# Reading an antibody interface with a RING-type E3 ubiquitin transferase

The starting design is an antibody Fv that meets its target, a RING-type E3 ubiquitin transferase from Halteria grandinella, through its heavy-chain loops. All structures and binding changes here are computed, not measured.

Target: MPECRFSLSAGKAKFGDLTCCICFEELRDEVMIRETPCQHIFHSECIMEWIKAKLPKPDCPYCREEFKSDSL

Starting design: VH: QVQLVQSGAEVKKPGASVKLSCKASGFTDRFYLISWVRQAPGQGLEWMGEINLSNGKTNYAQKFQGRVTITADTSTSTAYMELSSLRSEDTAVYYCARIDPYYASSSYNQPAFLMDSWGQGTLVTVSS VL: DIQMTQSPSSLSASVGDKVTITCHASQGINNKLAWYQQKPGKAPKPLIYAASNLLSGVPSRFSGGGSGADYTLTISSLQPEDFATYYCQQYKSRPRTFGQGTKVEIK

Modelled complex:
Amino acid sequence: MPECRFSLSAGKAKFGDLTCCICFEELRDEVMIRETPCQHIFHSECIMEWIKAKLPKPDCPYCREEFKSDSL
Amino acid sequence: QVQLVQSGAEVKKPGASVKLSCKASGFTDRFYLISWVRQAPGQGLEWMGEINLSNGKTNYAQKFQGRVTITADTSTSTAYMELSSLRSEDTAVYYCARIDPYYASSSYNQPAFLMDSWGQGTLVTVSS
Amino acid sequence: DIQMTQSPSSLSASVGDKVTITCHASQGINNKLAWYQQKPGKAPKPLIYAASNLLSGVPSRFSGGGSGADYTLTISSLQPEDFATYYCQQYKSRPRTFGQGTKVEIK
């Protein structure tokens, strides 16, 4: 899952909710994010820390879908 | 099998401080908030503040700003709440509760900041 | 701050009755609302999140509804174990705020 720059206007249109549920803080415009295969977004640093802490079977913090090893 | 175990009841005089603890067990990670909520006898619930266990960041209700301090020790999975300058109206049961972002809506786009696990409560009595 | 106002403050009903509790927010909260049940001497227990989603293990006689600023908790057929105080709570913004509670008593 690639790192990208968050567009606040596009994020609101696509996701509705603009909170990173790992750190519980709103996603501000221009912050670095990652989108999961299950289409949830987080701060890039937050999801990377989550994945490291959850190895060997990391999952989506939102929906708990386990990530496939090739998507890491 | 998530549990929050709180420290025992306290009796304090006006003007004193109290520091309560809330030990989490059965948790596998540090990605949650601990909130503190109090309930005076015969009254409703009042949110005091919260701490993020992953980064130590706190948020307090304005009513308690300057009197409340919430801290955590991540090595023991324990949150603390200290309330200073106690008055008789601070007599209450004090709860800690976990907020886990897992409870997203069925649309996968709205985290629920639900207090999904509660400690047993700690009675603090402030009397002269 | 978002104020939450519950109605009624208390009610008495018979087993089998339909009970509806309302919760009014001082502004729209976009379904960011939870319901809790509290029995005497116990910590609150969550029932519903996101206005209408039942937690696992909560009986299906409980339902939540509403939108914007006005929300409801409904018990479709009241049971003796439903004697408790019910609280709504908004989580749209900090501070997290609760309604004042609704005490449900069995006649």
């Amino acid at each position: 899952m690639p790192e990208c720059r968050f567009s606040l206007s596009a994020g609101k249109a696509k996701f509705g909710d603009l909170t990173c549920c790992i750190c519980f803080e709103e996603l501000r415009d221009e912050v670095m994010i990652r989108e999961t295969p299950c289409q949830h977004i987080f701060h890039s640093e937050c999801i990377m820390e989550w994945i490291k802490a959850k190895l060997p079977k990391p999952d989506c913090p939102y929906c708990r879908e386990e990530f496939k090893s090739d998507s890491l | 099998q998530v549990q929050l175990v709180q420290s025992g009841a306290e009796v304090k005089k006006p003007g004193a401080s109290v520091k309560l603890s809330c030990k989490a067990s059965g948790f596998t990670d540090r990605f949650y908030l601990i909130s503190w909520v109090r309930q005076a006898p015969g009254q409703g619930l009042e949110w005091m503040g919260e701490i993020n266990l992953s980064n130590g960041k706190t948020n307090y209700a304005q009513k308690f700003q300057g009197r409340v301090t919430i801290t955590a020790d991540t090595s023991t999975s324990t949150a603390y709440m200290e309330l200073s300058s106690l008055r008789s109206e601070d007599t209450a049961v004090y709860y800690c509760a976990r907020i886990d972002p897992y409870y997203a809506s069925s649309s996968y786009n709205q985290p629920a900041f639900l207090m999904d696990s509660w400690g047993q409560g700690t009675l603090v009595t402030v009397s002269s | 701050d978002i104020q939450m106002t519950q109605s009624p403050s208390s009610l008495s009903a018979s087993v089998g009755d339909k009970v509806t509790i309302t919760c009014h927010a001082s502004q729209g909260i976009n379904n960011k609302l939870a319901w809790y049940q509290q029995k005497p001497g116990k910590a609150p227990k969550p029932l519903i999140y996101a206005a209408s989603n039942l937690l696992s293990g909560v009986p299906s006689r409980f339902s939540g509804g509403g939108s914007g600023a006005d929300y409801t908790l409904t018990i479709s057929s009241l049971q003796p174990e439903d004697f408790a105080t019910y609280y709504c709570q908004q989580y749209k913004s900090r501070p997290r705020t609760f309604g004042q509670g609704t005490k449900v008593e069995i006649k």

HC and LC mark the binder's heavy and light chains, each numbered sequentially from its first residue.

In CDR-H1, HC Asp29 forms a salt bridge with target Lys54, and HC Phe31 rests against the target's Ile22, Trp50 and Ala53. HC Leu33, Ile99, Pro101 and Phe113 gather around target Phe24. CDR-H3 also reaches target Tyr62, and its HC Asp100 pairs with target Arg64. The starting design is the first lead.

## Variant 1: HC Arg30Trp and Pro111Arg

HC Arg30 grazes target Glu49 and Ala53, while HC Pro111 lies against target Thr19, Cys21 and Tyr62. Does this pair of edits help, hurt or leave binding unchanged?

Result: It hurts predicted binding. The variant cannot be placed reliably on the target, so its contacts offer no explanation, and neither edit can be blamed alone.

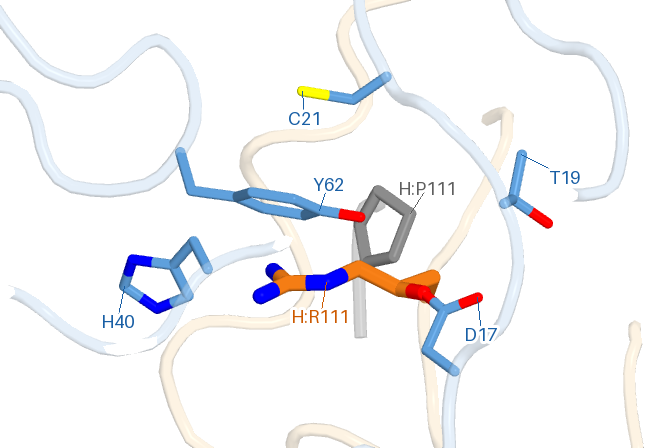
HC Pro111Arg near target Thr19, Cys21 and Tyr62, with the old side chain gray, the new one orange and target residues blue. In every panel, a dashed line is a polar contact in that particular model; the discussion ignores those that don't recur across predictions.

## Variant 2: HC Tyr102Phe

HC Tyr102, in CDR-H3, leans on target Arg64. Which binds more strongly, the variant or the current lead?

Result: Neither; they are predicted to be equivalent. In a shifted pose, Phe102 meets target Cys21, Trp50 and Pro61, and its backbone hydrogen-bonds to Arg64. Contacts elsewhere come and go, and the hydroxyl seems dispensable here.

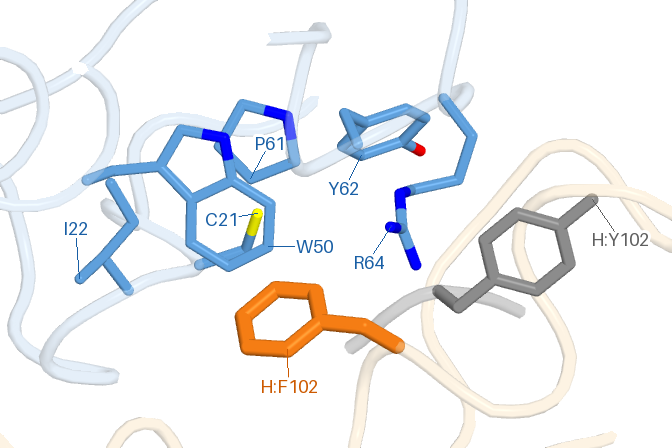
HC Tyr102Phe beside target Cys21, Trp50, Pro61 and Arg64.

## Variant 3: LC Arg94Lys

LC Arg94, in CDR-L3, only brushes target Phe24 and Glu25. Is the edit predicted to strengthen or weaken binding?

Result: Neither; predicted binding stays about the same. Lys94 forms a salt bridge with target Glu25, but the pose moves and several heavy-chain contacts lapse, perhaps cancelling the gain.

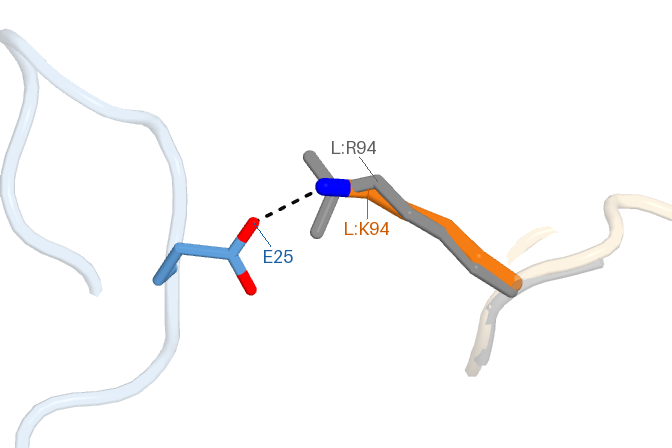
LC Arg94Lys and target Glu25, with the old binder overlaid on the new pose.

## Variant 4: HC Phe31Leu

HC Phe31 covers target Ile22, Trp50 and Ala53. Would dropping this variant mean missing a better binder?

Result: No, it is expected to bind about the same. Leu31 touches target Trp50 and Pro61, while HC Asp29 switches its salt bridge from target Lys54 to Arg64. This greasy patch apparently accepts either hydrophobic side chain.

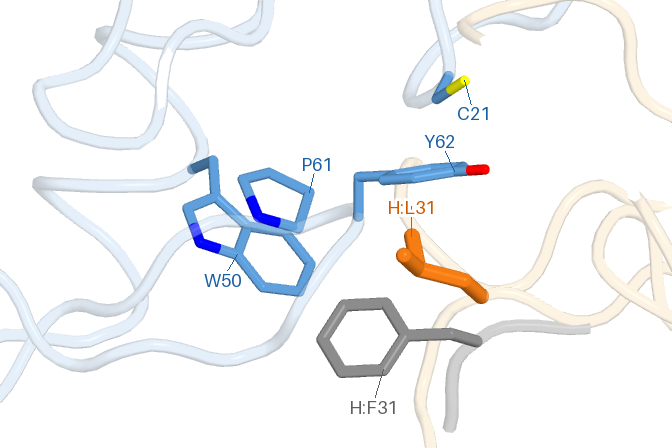
HC Phe31Leu near target Trp50 and Pro61, with the old binder overlaid on the new pose.

## Variant 5: HC Tyr102Leu and Tyr108Ser

HC Tyr102 contacts target Arg64, and HC Tyr108 skims target His40 and Tyr62. Do these edits help, hurt or make no difference?

Result: They are neutral in the prediction. Leu102 settles against target Trp50 and Pro61, and Ser108 only grazes Tyr62. Neither ring seems essential in this design.

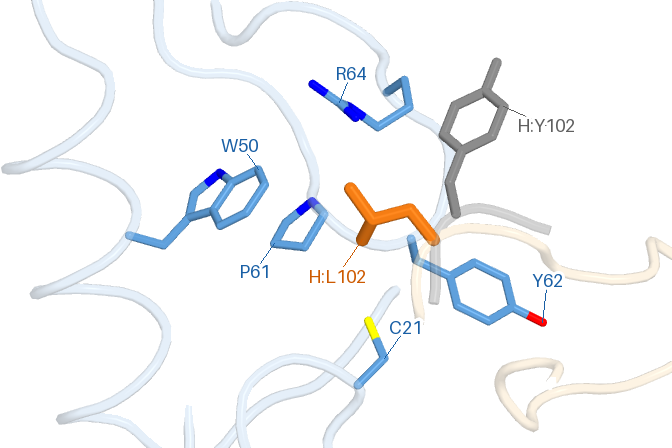
HC Tyr102Leu beside target Trp50, Pro61 and Arg64.

## Variant 6: HC Ser54Tyr

HC Ser54, in CDR-H2, hardly reaches target Ile22. How does the variant rank against the current lead?

Result: The variant is predicted to be stronger and becomes the current lead. Tyr54 spreads over target Ile22 and Cys23 and the helix residues Cys46 and Glu49. The ring probably buries surface that serine is too short to cover.

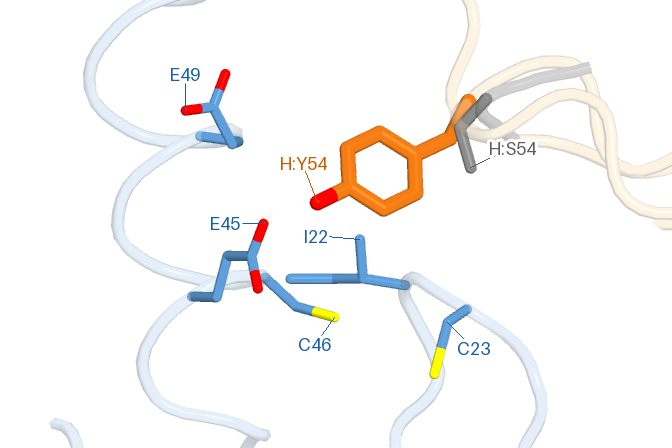
HC Ser54Tyr among target Ile22, Cys23, Cys46 and Glu49.

## Variant 7: HC Tyr102Asp and Asn109Tyr

In the current lead, HC Tyr102 hydrogen-bonds to target Arg64 and lies against it. HC Asn109 bonds to the backbone of target Thr19 and Ile41 and touches Tyr62. Will the edits strengthen or weaken binding?

Result: They are predicted to weaken it. Tyr109 reaches target Phe15, Leu18, His40 and Ile41, but Asp102 finds no lasting partner, even in Arg64. Losing hydrophobic bulk at HC 102 may be the cost, though the edits are not separated.

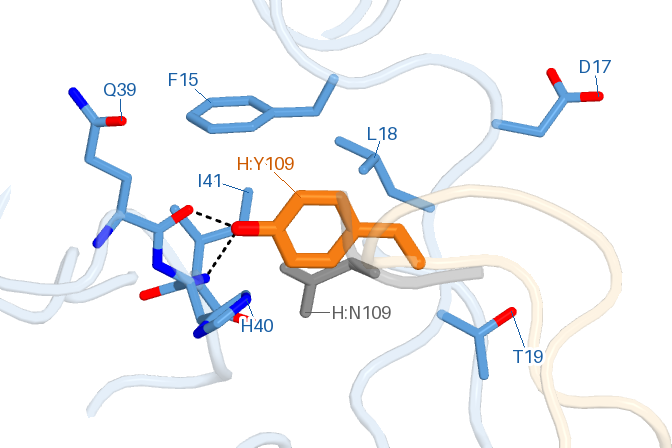
HC Asn109Tyr near target Phe15, Leu18, Thr19, His40 and Ile41.

## Variant 8: HC Asn109Arg

HC Asn109, in CDR-H3, holds the backbone of target Thr19 and Ile41. Would setting this variant aside lose a better binder?

Result: Yes; it binds better in the prediction and becomes the current lead, retaining HC Tyr54. Arg109 lies against target Cys63 and hydrogen-bonds to its backbone. The pose shifts, and HC Arg30 gains a salt bridge with target Glu49, so the benefit may come from the rearrangement as a whole.

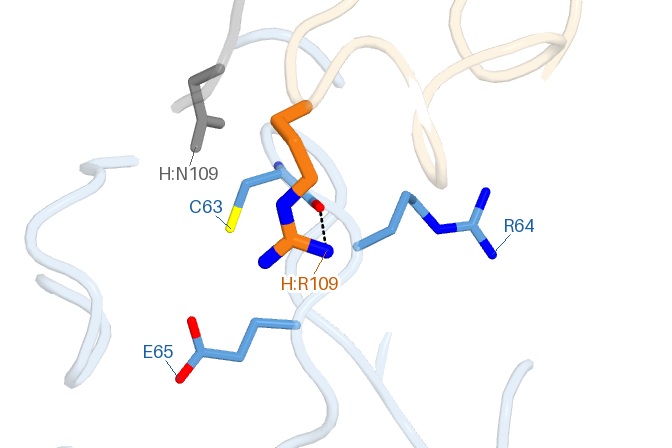
HC Asn109Arg near target Cys63, Arg64 and Glu65, with the old binder overlaid on the new pose.

## Variant 9: HC Arg30Tyr

HC Arg30, in CDR-H1, now pairs with target Glu49. Is the edit helpful, harmful or neutral?

Result: It hurts predicted binding greatly. Tyr30 sits against target Arg64 instead, and the salt bridge is gone. This particular lead may rely on that charge pair to hold its position.

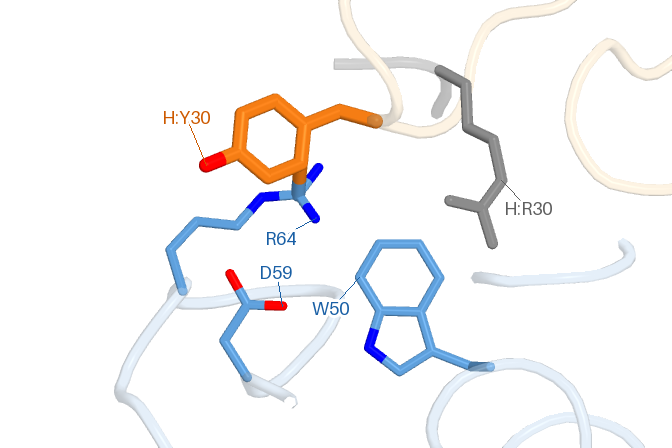
HC Arg30Tyr near target Trp50, Asp59 and Arg64, with the old binder overlaid on the new pose.

## Variant 10: HC Tyr103Pro

HC Tyr103, in CDR-H3, makes no consistent contact with the target. Which is the stronger binder, variant or current lead?

Result: The current lead is predicted to bind far more strongly. Pro103 also stays clear of the target, and HC Ser105 loses touch with target Arg64. That hardly explains so large a drop; proline may restrict the backbone unfavorably for this version of the loop.

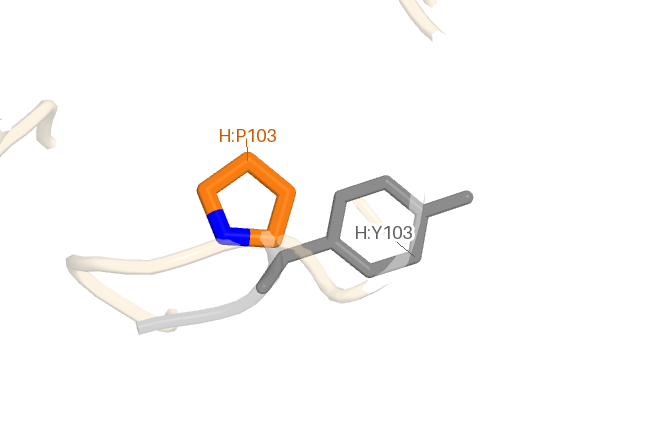
HC Tyr103Pro, with no target residue near enough to draw.

## Variant 11: HC Arg30Tyr and Tyr103Pro

HC Arg30 bridges to target Glu49, while HC Tyr103 has no regular partner. Together, do the edits strengthen or weaken binding?

Result: They are predicted to weaken it greatly, as each does alone. Neither new residue holds the target, and in a shifted pose HC Tyr102 loses target Cys21 and Trp50. Neither edit appears to compensate for the other.

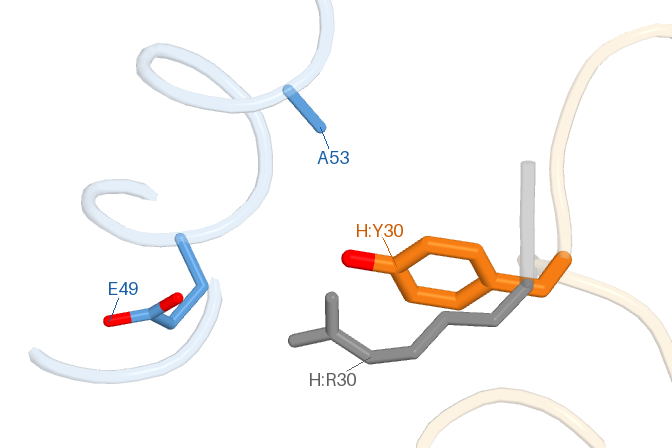
HC Arg30Tyr near target Glu49 and Ala53.

## Variant 12: HC Pro101Gly and Arg109Asn

HC Pro101 rests on target Phe24, and HC Arg109 engages target Cys63. Would discarding this variant forfeit a better binder?

Result: No, predicted binding declines. Gly101 only brushes target Cys21 and Phe24, and Asn109 returns to Thr19 and Ile41. The pose moves, and HC Tyr102 loses target Cys21, Trp50 and Pro61. Glycine may loosen the loop, but the reversal at HC 109 could account for the decline too.

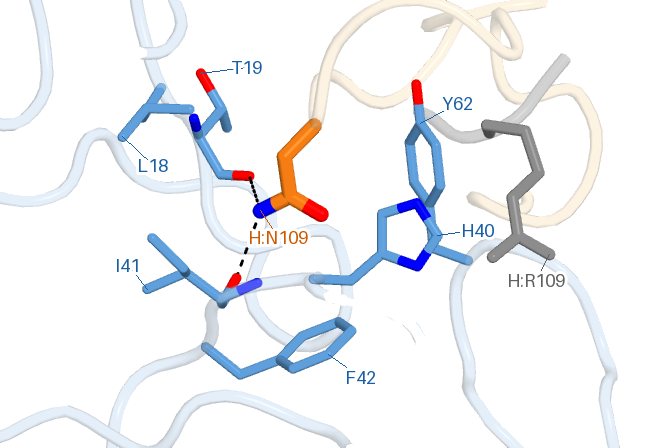
HC Arg109Asn near target Thr19, Ile41 and Tyr62, with the old binder overlaid on the new pose.

## Variant 13: HC Pro101Arg and Tyr103Pro

HC Pro101 contacts target Phe24, whereas HC Tyr103 has no settled contact. Does the pair help, hurt or change nothing?

Result: It helps predicted binding, and both edits enter the current lead. Arg101 hydrogen-bonds to the backbone of target Cys21 and lies along Cys21, Trp50 and Pro61, while HC Tyr102 moves to target Tyr62. Pro103 still has no partner. Arginine's long chain plausibly suits this patch, and its tip can bond to backbone. Since Tyr103Pro alone is damaging, its effect seems to depend on HC 101, but Pro101Arg is untested alone.

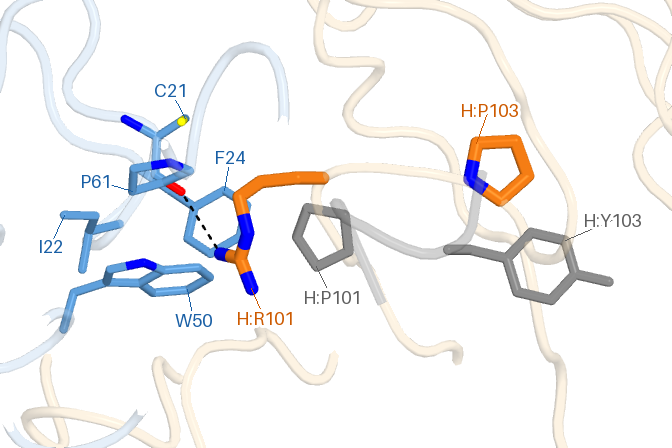
HC Pro101Arg and Tyr103Pro, with target Cys21, Phe24, Trp50 and Pro61.

## Variant 14: HC Arg30Tyr

HC Arg30 still forms its salt bridge with target Glu49. How does this edit compare with the current lead, now that CDR-H3 has changed?

Result: The two are predicted to be equivalent. Tyr30 merely skims target Glu49 and Ala53, and HC Gln110 loses a hydrogen bond to target Tyr62. The remodelled CDR-H3 may anchor the binder well enough to spare the salt bridge.

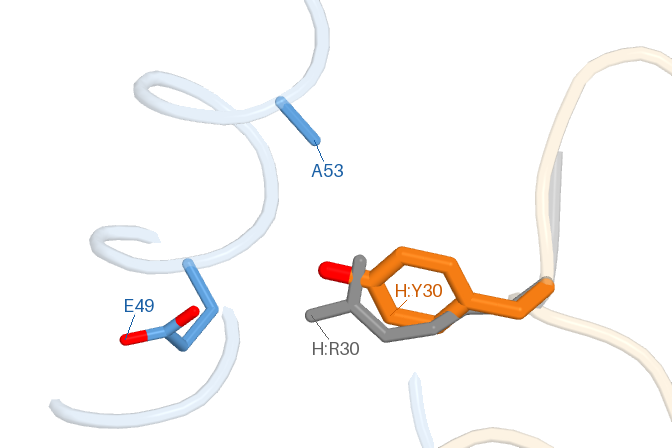
HC Arg30Tyr beside target Glu49 and Ala53.

## Variant 15: HC Arg109Asn

HC Arg109 hydrogen-bonds to the backbone of target Cys63. Does restoring asparagine strengthen or weaken binding?

Result: Neither; predicted binding stays about the same. Asn109 makes only glancing contact with target Tyr62 and Cys63, and HC Gln110 loses its bond to Tyr62. Arginine's earlier advantage seems to depend on the surrounding loop.

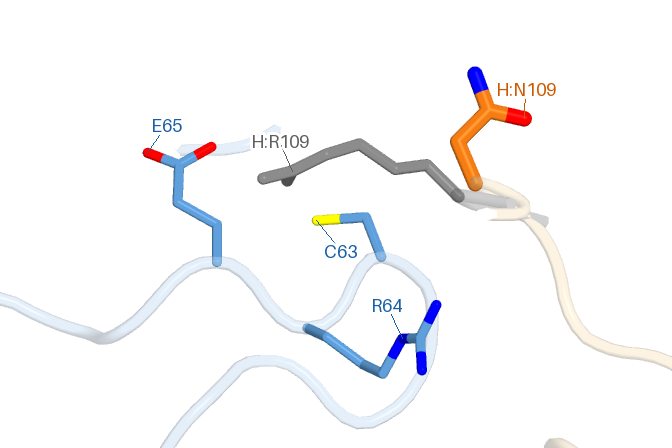
HC Arg109Asn near target Cys63, Arg64 and Glu65.

## The final design

The best design is variant 13, carrying HC Ser54Tyr, Pro101Arg, Tyr103Pro and Asn109Arg. It is predicted to bind far better than the start, with moderate confidence in the modelled interface.

Final design: VH: QVQLVQSGAEVKKPGASVKLSCKASGFTDRFYLISWVRQAPGQGLEWMGEINLYNGKTNYAQKFQGRVTITADTSTSTAYMELSSLRSEDTAVYYCARIDRYPASSSYRQPAFLMDSWGQGTLVTVSS VL: DIQMTQSPSSLSASVGDKVTITCHASQGINNKLAWYQQKPGKAPKPLIYAASNLLSGVPSRFSGGGSGADYTLTISSLQPEDFATYYCQQYKSRPRTFGQGTKVEIK

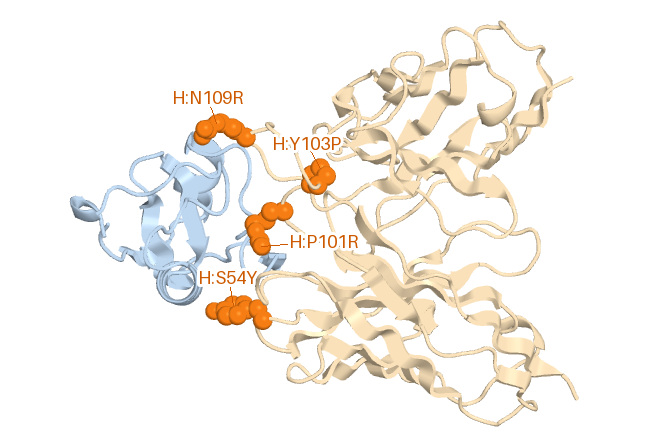
The final complex, with the target pale blue, the binder pale orange and changed side chains as orange spheres.

## What this target wants

The predictions favor covering the target's hydrophobic surface. That means a large ring at HC 54 over target Cys23, Cys46 and Glu49, and phenylalanine or leucine at HC 31 against target Trp50. HC Leu33, Ile99 and Phe113 surround target Phe24 in the final model, though none is varied.

In CDR-H3, they favor Arg101 together with Pro103, reaching target Cys21, Trp50 and Pro61. HC 102 tolerates tyrosine, phenylalanine or leucine in the starting design. Complementary charges line the edge: HC Asp29, Arg30 and Lys57 meet target Lys54, Glu49 and Glu25, while LC Lys32 and Arg94 meet target Asp17 and Glu25. HC Arg30 and Arg109 matter in an earlier lead, but each appears individually replaceable in the final one.

The predictions disfavor HC Pro103 without Arg101, and the HC pairs Trp30 with Arg111, Asp102 with Tyr109, and Gly101 with Asn109. An edit is best rechecked whenever the loops around it change.